# Fitting a nanobody to a GSKIP domain-containing protein

How does a binder cover a surface that is both greasy and charged? At this site, leucines and a tryptophan lay along a helix among arginines and lysines, with a cluster of glutamates nearby. Burying hydrocarbon is generally favorable, but taking water away from a charge is costly unless another polar partner replaces it.

Our target was a GSKIP domain-containing protein from Physalacriaceae, possibly a single domain of it, with this sequence: MSSPAGTSSMPSAFLANELQLALSEQHFGIQCFSILSSSTPLVAKASVTLLDGEKLQLVLTGRGYFIEGGSKQASSLNLKVFETVEELLQSVSDIYAEKRREVLWNKLEKLA

The starting nanobody was: EVQLVESGGGLVQAGGSLRLSCAASGFLTPNEVMGWYRQAPGKQRVVVASIDKDGNTLYPDSVKGRFTISRDNAKNTVYLQMNSLKPEDTAVYYCAKVSLSEDLYAHWGQGTQVTVSS

Predicted structure:
Amino acid sequence: MSSPAGTSSMPSAFLANELQLALSEQHFGIQCFSILSSSTPLVAKASVTLLDGEKLQLVLTGRGYFIEGGSKQASSLNLKVFETVEELLQSVSDIYAEKRREVLWNKLEKLA
Amino acid sequence: EVQLVESGGGLVQAGGSLRLSCAASGFLTPNEVMGWYRQAPGKQRVVVASIDKDGNTLYPDSVKGRFTISRDNAKNTVYLQMNSLKPEDTAVYYCAKVSLSEDLYAHWGQGTQVTVSS
């Protein structure tokens, strides 16, 4: 996708658009997500429902992805910043990790 | 340019072991994995092991428990330890760097022959 000057997302919406794109790629391993209206130009937030029904509040900043609340509280994961949404989801959801492995294997077999 | 160089192939008797090495240039992104494929004479090339940047591995049932893929990030080298080898494991083994993006593609090595005699 190309974002021509003057017709692309405003700088203030850039992080929210990035978070939307990143989560949309995870449909195989999460139930659903929504970008929260509490998002700002510097902090994008989303509600993510995992395949087991648990919910997380996900945050993207210039420093990366992290968890801000959810069904699991006050763990070392709440302090950790992840470089990718995939790393974050693998660390909090065994079901996501298994679905990701299934997608990976199917792609590897298509190359053969 | 990505370069992959396999080594360690050879002739081994059934029940024996071999360790394949793959010198691979470059860093793995989250959407890339390293894999080992094999191609027996007259057969389709098939994946036998994969490892991602976090060390997670996958194997088909035909080699699970006998083959182990590993990676040394400091040396940019991927290994395939093959134990309890069977004549059915005879094949050319290829190292691959696989992009899992929508444009699914791989960089392949030249291959190394493994021959398991009964």

All structures and changes in binding came from computational prediction, with nothing measured at the bench. Residues are numbered sequentially along each chain, without an antibody numbering scheme.

Let's look first at the starting model. In the binder's CDR3, V98, L100, L104 and A106 covered a helical patch formed by target L104, K107, L108 and L111. Notice that both chains had an L104. In CDR2, D52 and K53 made salt bridges with target R100 and E87, respectively, while L58 lay against target R101, L104 and W105. CDR1 and the framework supplied the remaining contacts.

A script chose the mutations, and each trial was built on and compared with the best design so far, which I'll call the reference.

## Trial 1: V33W, Y59I and L104K

The combination of V33W, Y59I and L104K scored below the starting design. Binder V33 in CDR1 had rested on target L104, Y59 in CDR2 had grazed target W105, and binder L104 had covered target K107 and L111. The variant could not be placed reliably. A bulky tryptophan may have crowded the helix, or the new lysine may have repelled target K107, but we cannot separate these effects.

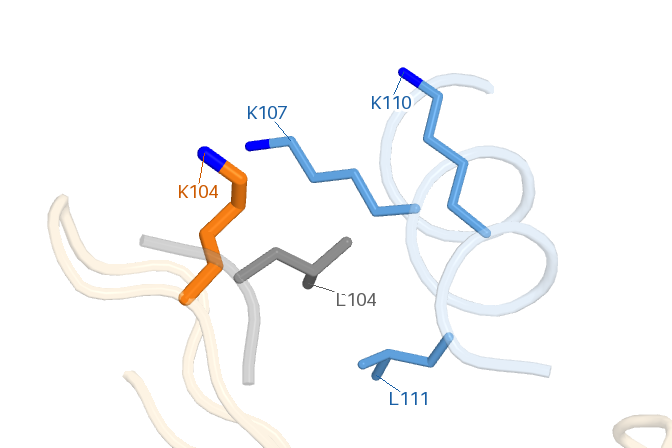
Binder L104K, with the variant laid onto the earlier pose, showing the old side chain in gray, the new one in orange and target K107, K110 and L111 in blue. These views use one predicted model apiece and draw its polar contacts as dashes; a bond that most other predictions lack is treated as absent in the text.

## Trial 2: S50L, L58F and V98A

With S50L and L58F in CDR2 and V98A in CDR3, the modelled interaction got weaker. Binder S50 had only skimmed target L104, W105 and L108, beside the patch held by L58, while V98 had sat against target L108 and L111. No trustworthy pose emerged, so crowding in CDR2 and a cavity beneath CDR3 both remained possible explanations.

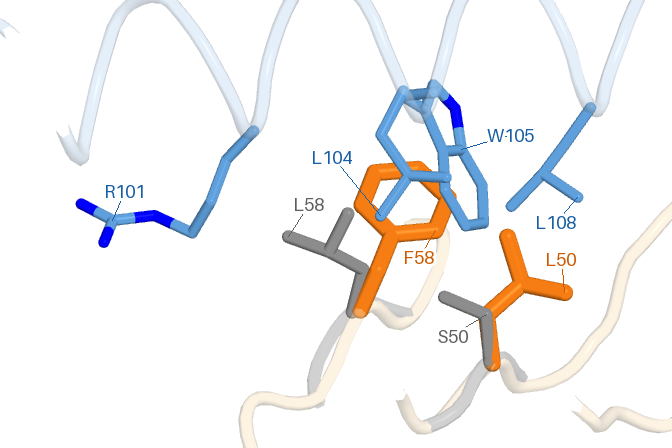
Binder L58F and S50L, overlaid on the earlier pose, with target R101, L104, W105 and L108.

## Trial 3: K53H, L58W and Y105R

K53H, L58W and Y105R together scored below the reference. Histidine gave up the salt bridge to target E87, and the arginine in CDR3 lost the tyrosine's faint contact with target L111. Binder W58 kept the leucine's partners. New contacts appeared elsewhere, including a hydrogen bond from binder N56 to target Q90, so gaining contacts did not guarantee a better design.

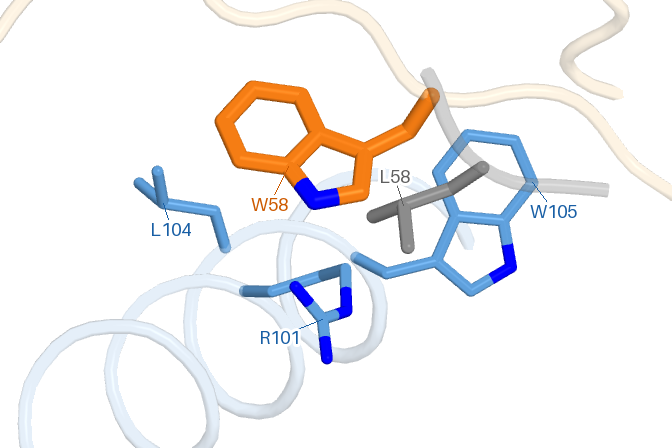
Binder L58W beside target R101, L104 and W105.

## Trial 4: D54Y

D54Y alone, in CDR2, scored about level with the reference and was not kept. The aspartate had sat close to target E87, negative charge beside negative charge. Tyrosine instead leaned on that glutamate and hydrogen-bonded to target T84, while binder N56 gained a hydrogen bond to target Q90. That chemistry looked favorable, and the contacts did not explain the lack of gain.

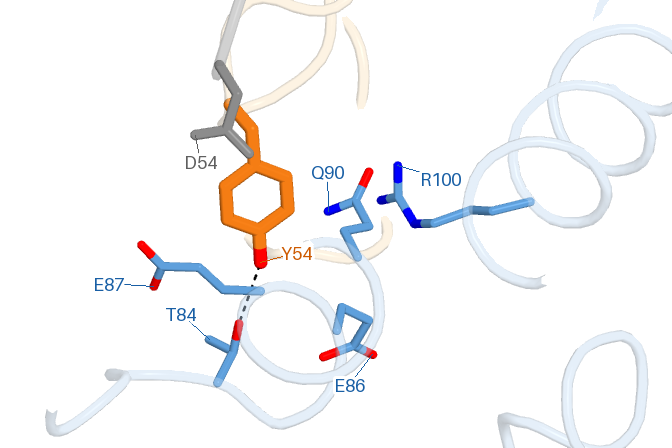
Binder D54Y among target T84, E86, E87, Q90 and R100.

## Trial 5: L100D and A106W

Pairing L100D with A106W in CDR3 made the modelled interaction far weaker. Binder L100 had lain across target L104 and K107, with a backbone hydrogen bond to the lysine, and A106 had fitted against target L111. The variant had no dependable pose. Putting a carboxylate against a leucine could have been responsible, as could forcing an indole into a methyl group's space.

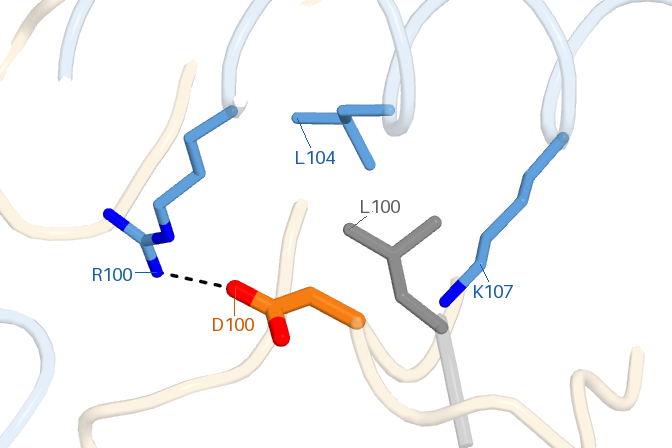
Binder L100D with target R100, L104 and K107.

## Trial 6: N56G

N56G in CDR2 left the modelled interaction essentially unchanged, and the reference stayed. The asparagine's light touch on target Q90 disappeared. Meanwhile, binder V33 reached target L108, and binder L58 slipped off target L104. In this setting, the asparagine side chain seemed to contribute little.

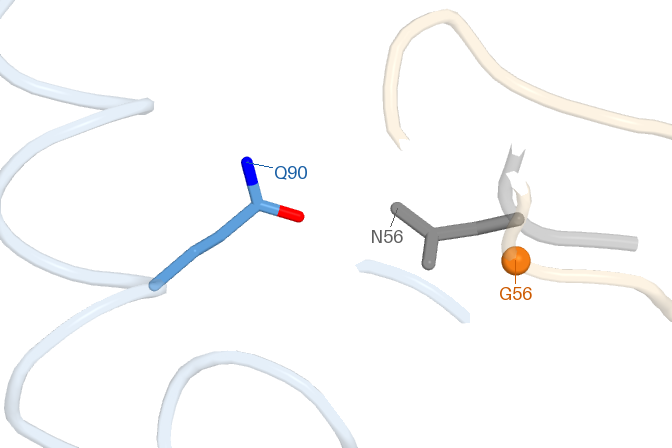
Binder N56G near target Q90.

## Trial 7: Y59F

Removing a hydroxyl from CDR2 with Y59F gave a design that scored about the same as the reference. Either ring merely brushed target W105, suggesting that the hydroxyl had little to do at the interface. The starting design remained the reference.

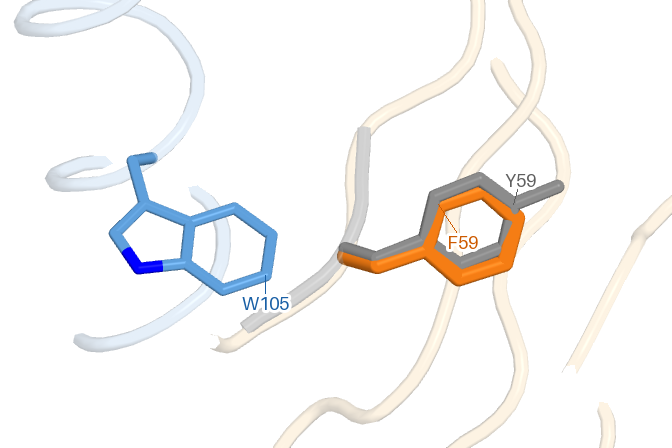
Binder Y59F near target W105, with the old binder laid onto the new pose.

## Trial 8: V98I, L100Y and S101G

The CDR3 mutations V98I, L100Y and S101G scored above the reference, and all three were carried forward. Isoleucine brought an extra carbon to the same target leucines, L108 and L111. Binder Y100 preserved the leucine's contacts with target L104 and K107 and added a hydrogen bond to target R100. Glycine, like serine, hardly met target K107, while framework Y37 gained packing against target L111.

Tyrosine plausibly suited this boundary, offering a ring to the leucine and a polar tip to the arginine. Because the mutations came together, though, none could take the credit alone.

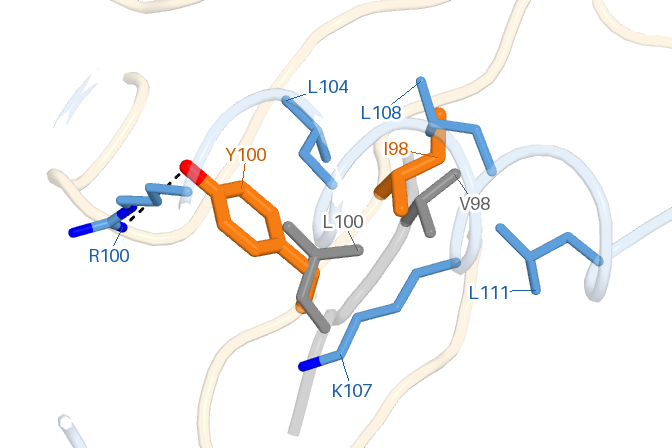
Binder L100Y and V98I against target R100, L104, K107, L108 and L111.

## Trial 9: K53Y and D54Y

With K53Y and D54Y side by side in CDR2, the modelled interaction got stronger, and this design became the reference. Position 53 traded its salt bridge to target E87 for packing and a hydrogen bond with target E83. Binder D54 had no stable partner in the outgoing reference, whereas Y54 hydrogen-bonded to target T84 and lay against E86, E87 and R100.

Around them, binder D52 recovered the salt bridge to target R100 seen at the start, and N56 bonded to target Q90. Binder E102 also ceased to sit near the like-charged target E25. Remember that D54Y alone had made no difference. The gain may therefore have come from Y53, from the pair, or from their setting beside the altered CDR3.

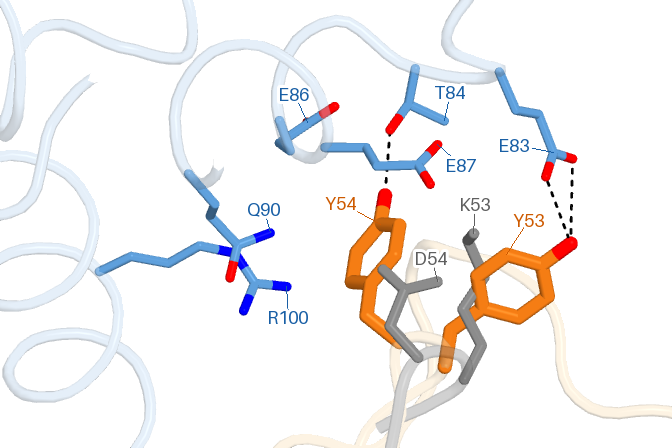
Binder D54Y and K53Y with target E83, T84, E86, E87, Q90 and R100, the old binder overlaid on the new pose.

## Trial 10: Y53K and I98F

Y53K combined with I98F scored far below the reference. These mutations replaced the tyrosine that had engaged target E83 and the isoleucine seated on target L108 and L111, and no reliable placement was found. Since lysine had been compatible with a defined pose earlier, the oversized ring at 98 was the likelier cause, although it was not tested alone.

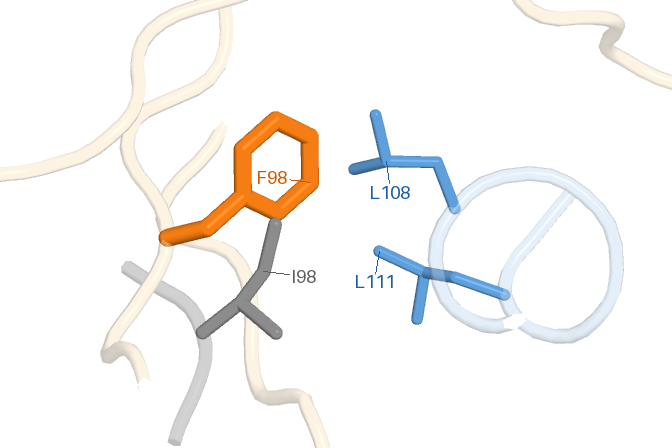
Binder I98F beside target L108 and L111.

## Trial 11: Y53S and Y100L

The modelled interaction weakened with Y53S and Y100L. Serine, much shorter than tyrosine, lost hold of target E83. Leucine covered target L104 and K107 and kept the backbone hydrogen bond, but its side chain could not bond to target R100. This suggested that at least one of the two tyrosines was contributing.

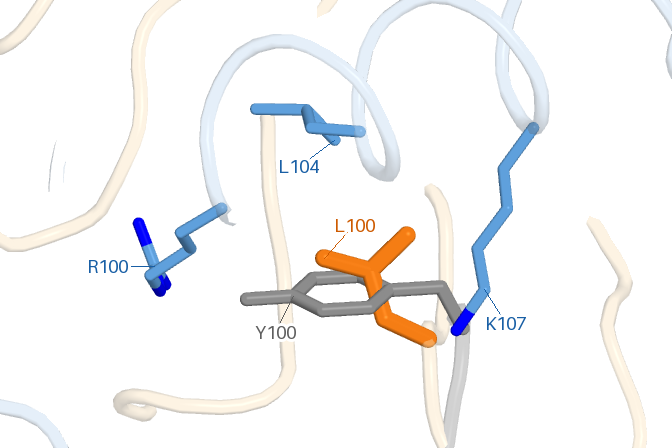
Binder Y100L with target R100, L104 and K107.

## Trial 12: P30V and Y100W

P30V in CDR1 and Y100W in CDR3 scored on a par with the reference and were not adopted. Valine sat on target T84 as proline had. Tryptophan exchanged the hydrogen bond to target R100 for packing across R100, L104 and K107, and binder G101 gained a backbone hydrogen bond to that lysine. Broader contact may have made up for the missing hydroxyl.

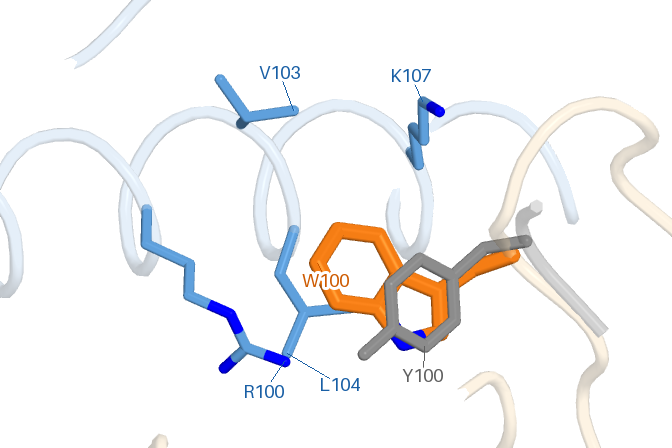
Binder Y100W alongside target R100, V103, L104 and K107.

## Trial 13: D52N, Y53F and L58P

Changing CDR2 with D52N, Y53F and L58P left the modelled interaction much weaker. Neutral asparagine lost the salt bridge to target R100, and phenylalanine no longer engaged target E83. Proline retained target W105 but let go of R101 and L104.

The effects spread to unchanged residues. Binder Y54 lost its contacts with target T84 and R100, and binder P30 also left T84, although some packing appeared elsewhere. The loop had probably shifted, but we cannot say which mutation moved it.

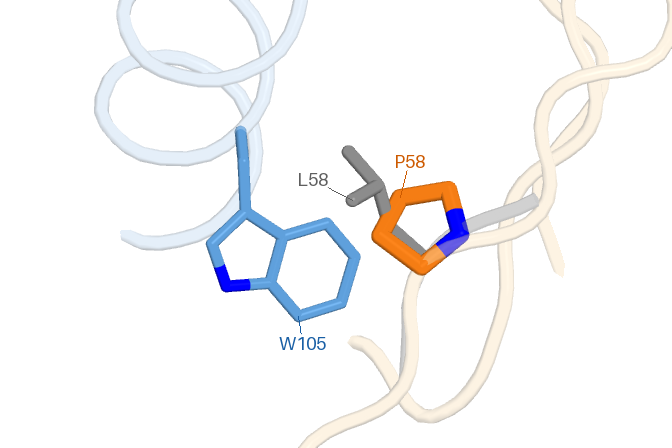
Binder L58P near target W105, with the old binder superimposed on the new pose.

## Trial 14: L58I

L58I by itself scored above the reference and was carried forward. Isoleucine stayed against target R101 and W105 but no longer reached target L104. Framework V47 gained contact with target E109, while binder Y100 lost its backbone hydrogen bond to target K107. Branching closer to the backbone may have seated this part of CDR2 better, but the contacts offered no clear explanation.

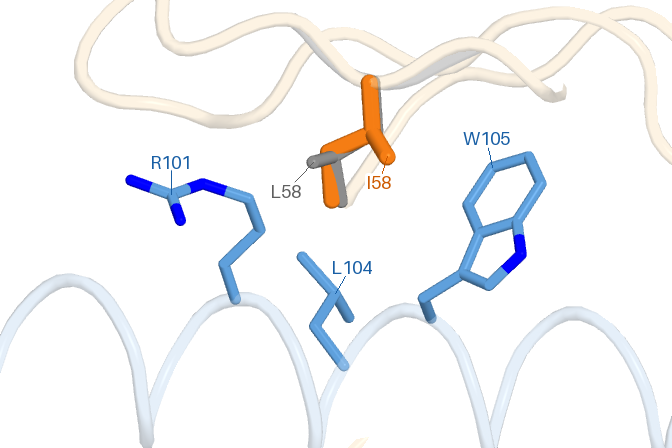
Binder L58I with target R101, L104 and W105.

## Trial 15: I98D

The single CDR3 mutation I98D scored far below the reference. Isoleucine had nestled against target L108 and L111, and with aspartate the binder had no convincing pose. The likely reason was that those leucines offered a charged group nothing in return for the water it would have to shed.

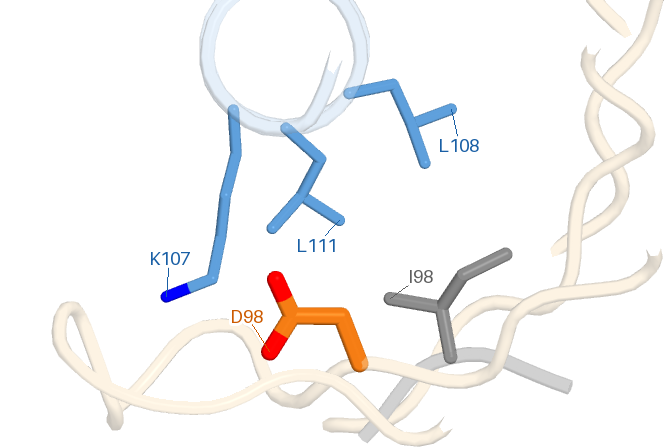
Binder I98D near target K107, L108 and L111.

## Trial 16: I98L

What about an isomer at the same position? I98L made the modelled interaction far weaker. Leucine still met target L108 and L111, but binder Y37 moved its packing from target L111 to A112, and V47 lost target E109. Binder Y100 regained its backbone bond to target K107.

These modest changes did not readily account for so large a drop. Hydrophobicity was apparently insufficient, and the position may have favored the beta-branched shape shared by isoleucine and the original valine.

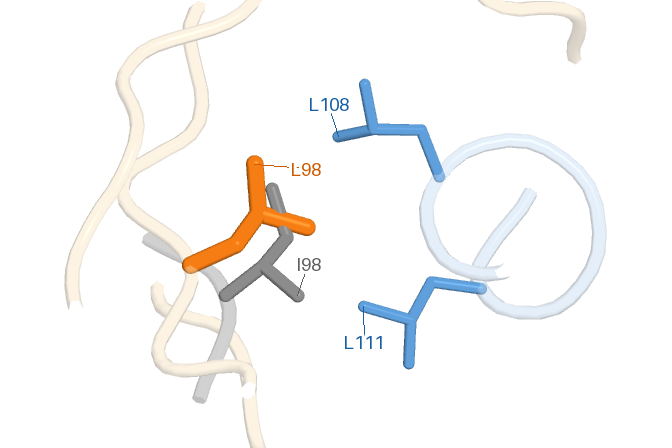
Binder I98L against target L108 and L111.

## Trial 17: Y54F

With Y54F in CDR2, the design scored far below the reference. The ring still lay against target E86, E87 and R100, but the hydrogen bond to target T84 was gone, and binder Y53 lost its packing against target E83. Only the hydroxyl had been removed, so it probably anchored this arrangement of the loop. Its value seemed to depend on its surroundings, given that Y54 had brought no gain to the starting design.

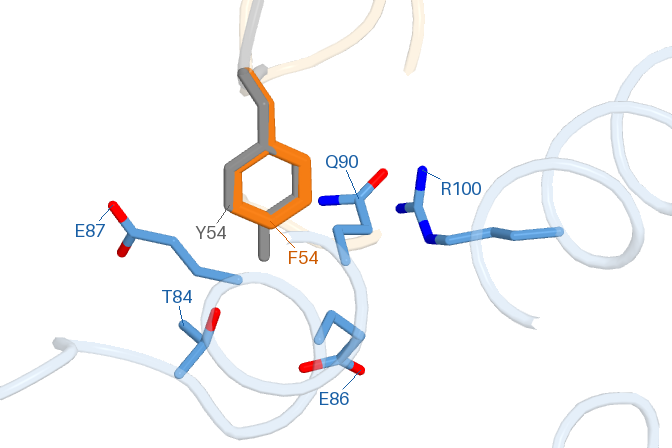
Binder Y54F among target T84, E86, E87, Q90 and R100.

## Trial 18: A106T

The modelled interaction became much weaker with A106T in CDR3. Alanine had fitted against target L111, whereas the larger threonine made only glancing contact. Its extra bulk or its polar hydroxyl may have prevented a close approach.

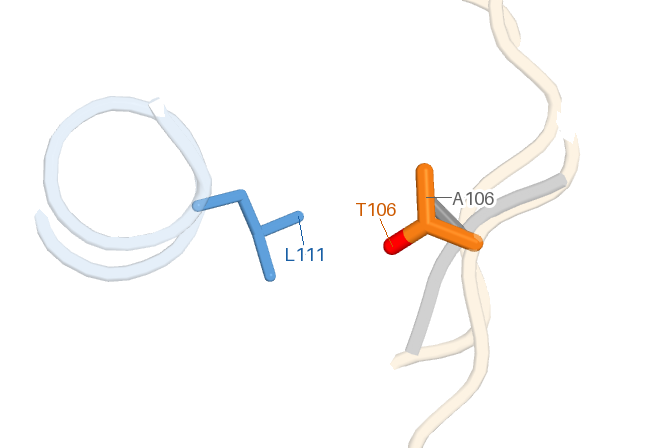
Binder A106T beside target L111.

## The design with K53Y, D54Y, L58I, V98I, L100Y and S101G

The best design overall came from trial 14 and included the mutations kept in trials 8 and 9. It scored far above the starting nanobody, although its interface was predicted with only moderate confidence.

Its sequence was: EVQLVESGGGLVQAGGSLRLSCAASGFLTPNEVMGWYRQAPGKQRVVVASIDYYGNTIYPDSVKGRFTISRDNAKNTVYLQMNSLKPEDTAVYYCAKISYGEDLYAHWGQGTQVTVSS

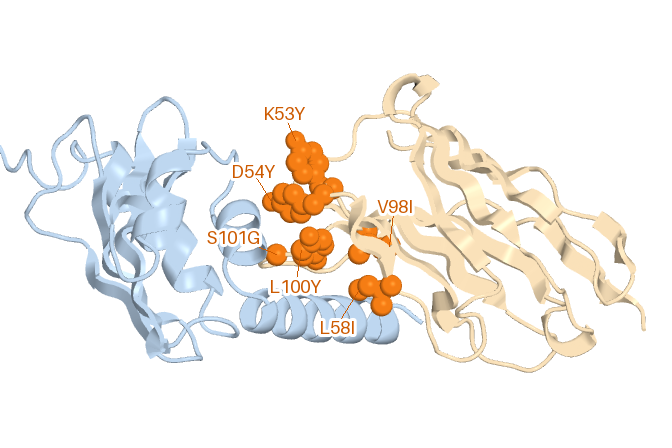
The whole final complex, with the target in pale blue, the binder in pale orange and side chains that differ from the start as orange spheres.

So what did this target want from a binder? Along its hydrophobic helix, the predictions favored closely fitted nonpolar side chains: binder I98 against target L108 and L111, a small alanine at 106 against target L111, and I58 against target R101 and W105. Binder V33, V47, P60 and L104 completed that surface, and framework Y37 hydrogen-bonded to the backbone of target L108, though none of these was tested alone.

Toward the charged edge, the predictions favored rings that could also form hydrogen bonds: binder Y53 at target E83, Y54 at target T84, and Y100 at target R100. Tryptophan appeared acceptable at binder position 100, at least alongside P30V. Binder D52 supplied a complementary charge for target R100, and N56 a polar partner for target Q90.

The predictions argued most directly against aspartate or even leucine at binder position 98, threonine at 106, and removing the hydroxyl at 54. Larger rings or proline at 58 also fared poorly, but only appeared in combinations. In short, the predictions favored a precise hydrocarbon fit over the leucines and hydrogen-bonding rings where the charges began.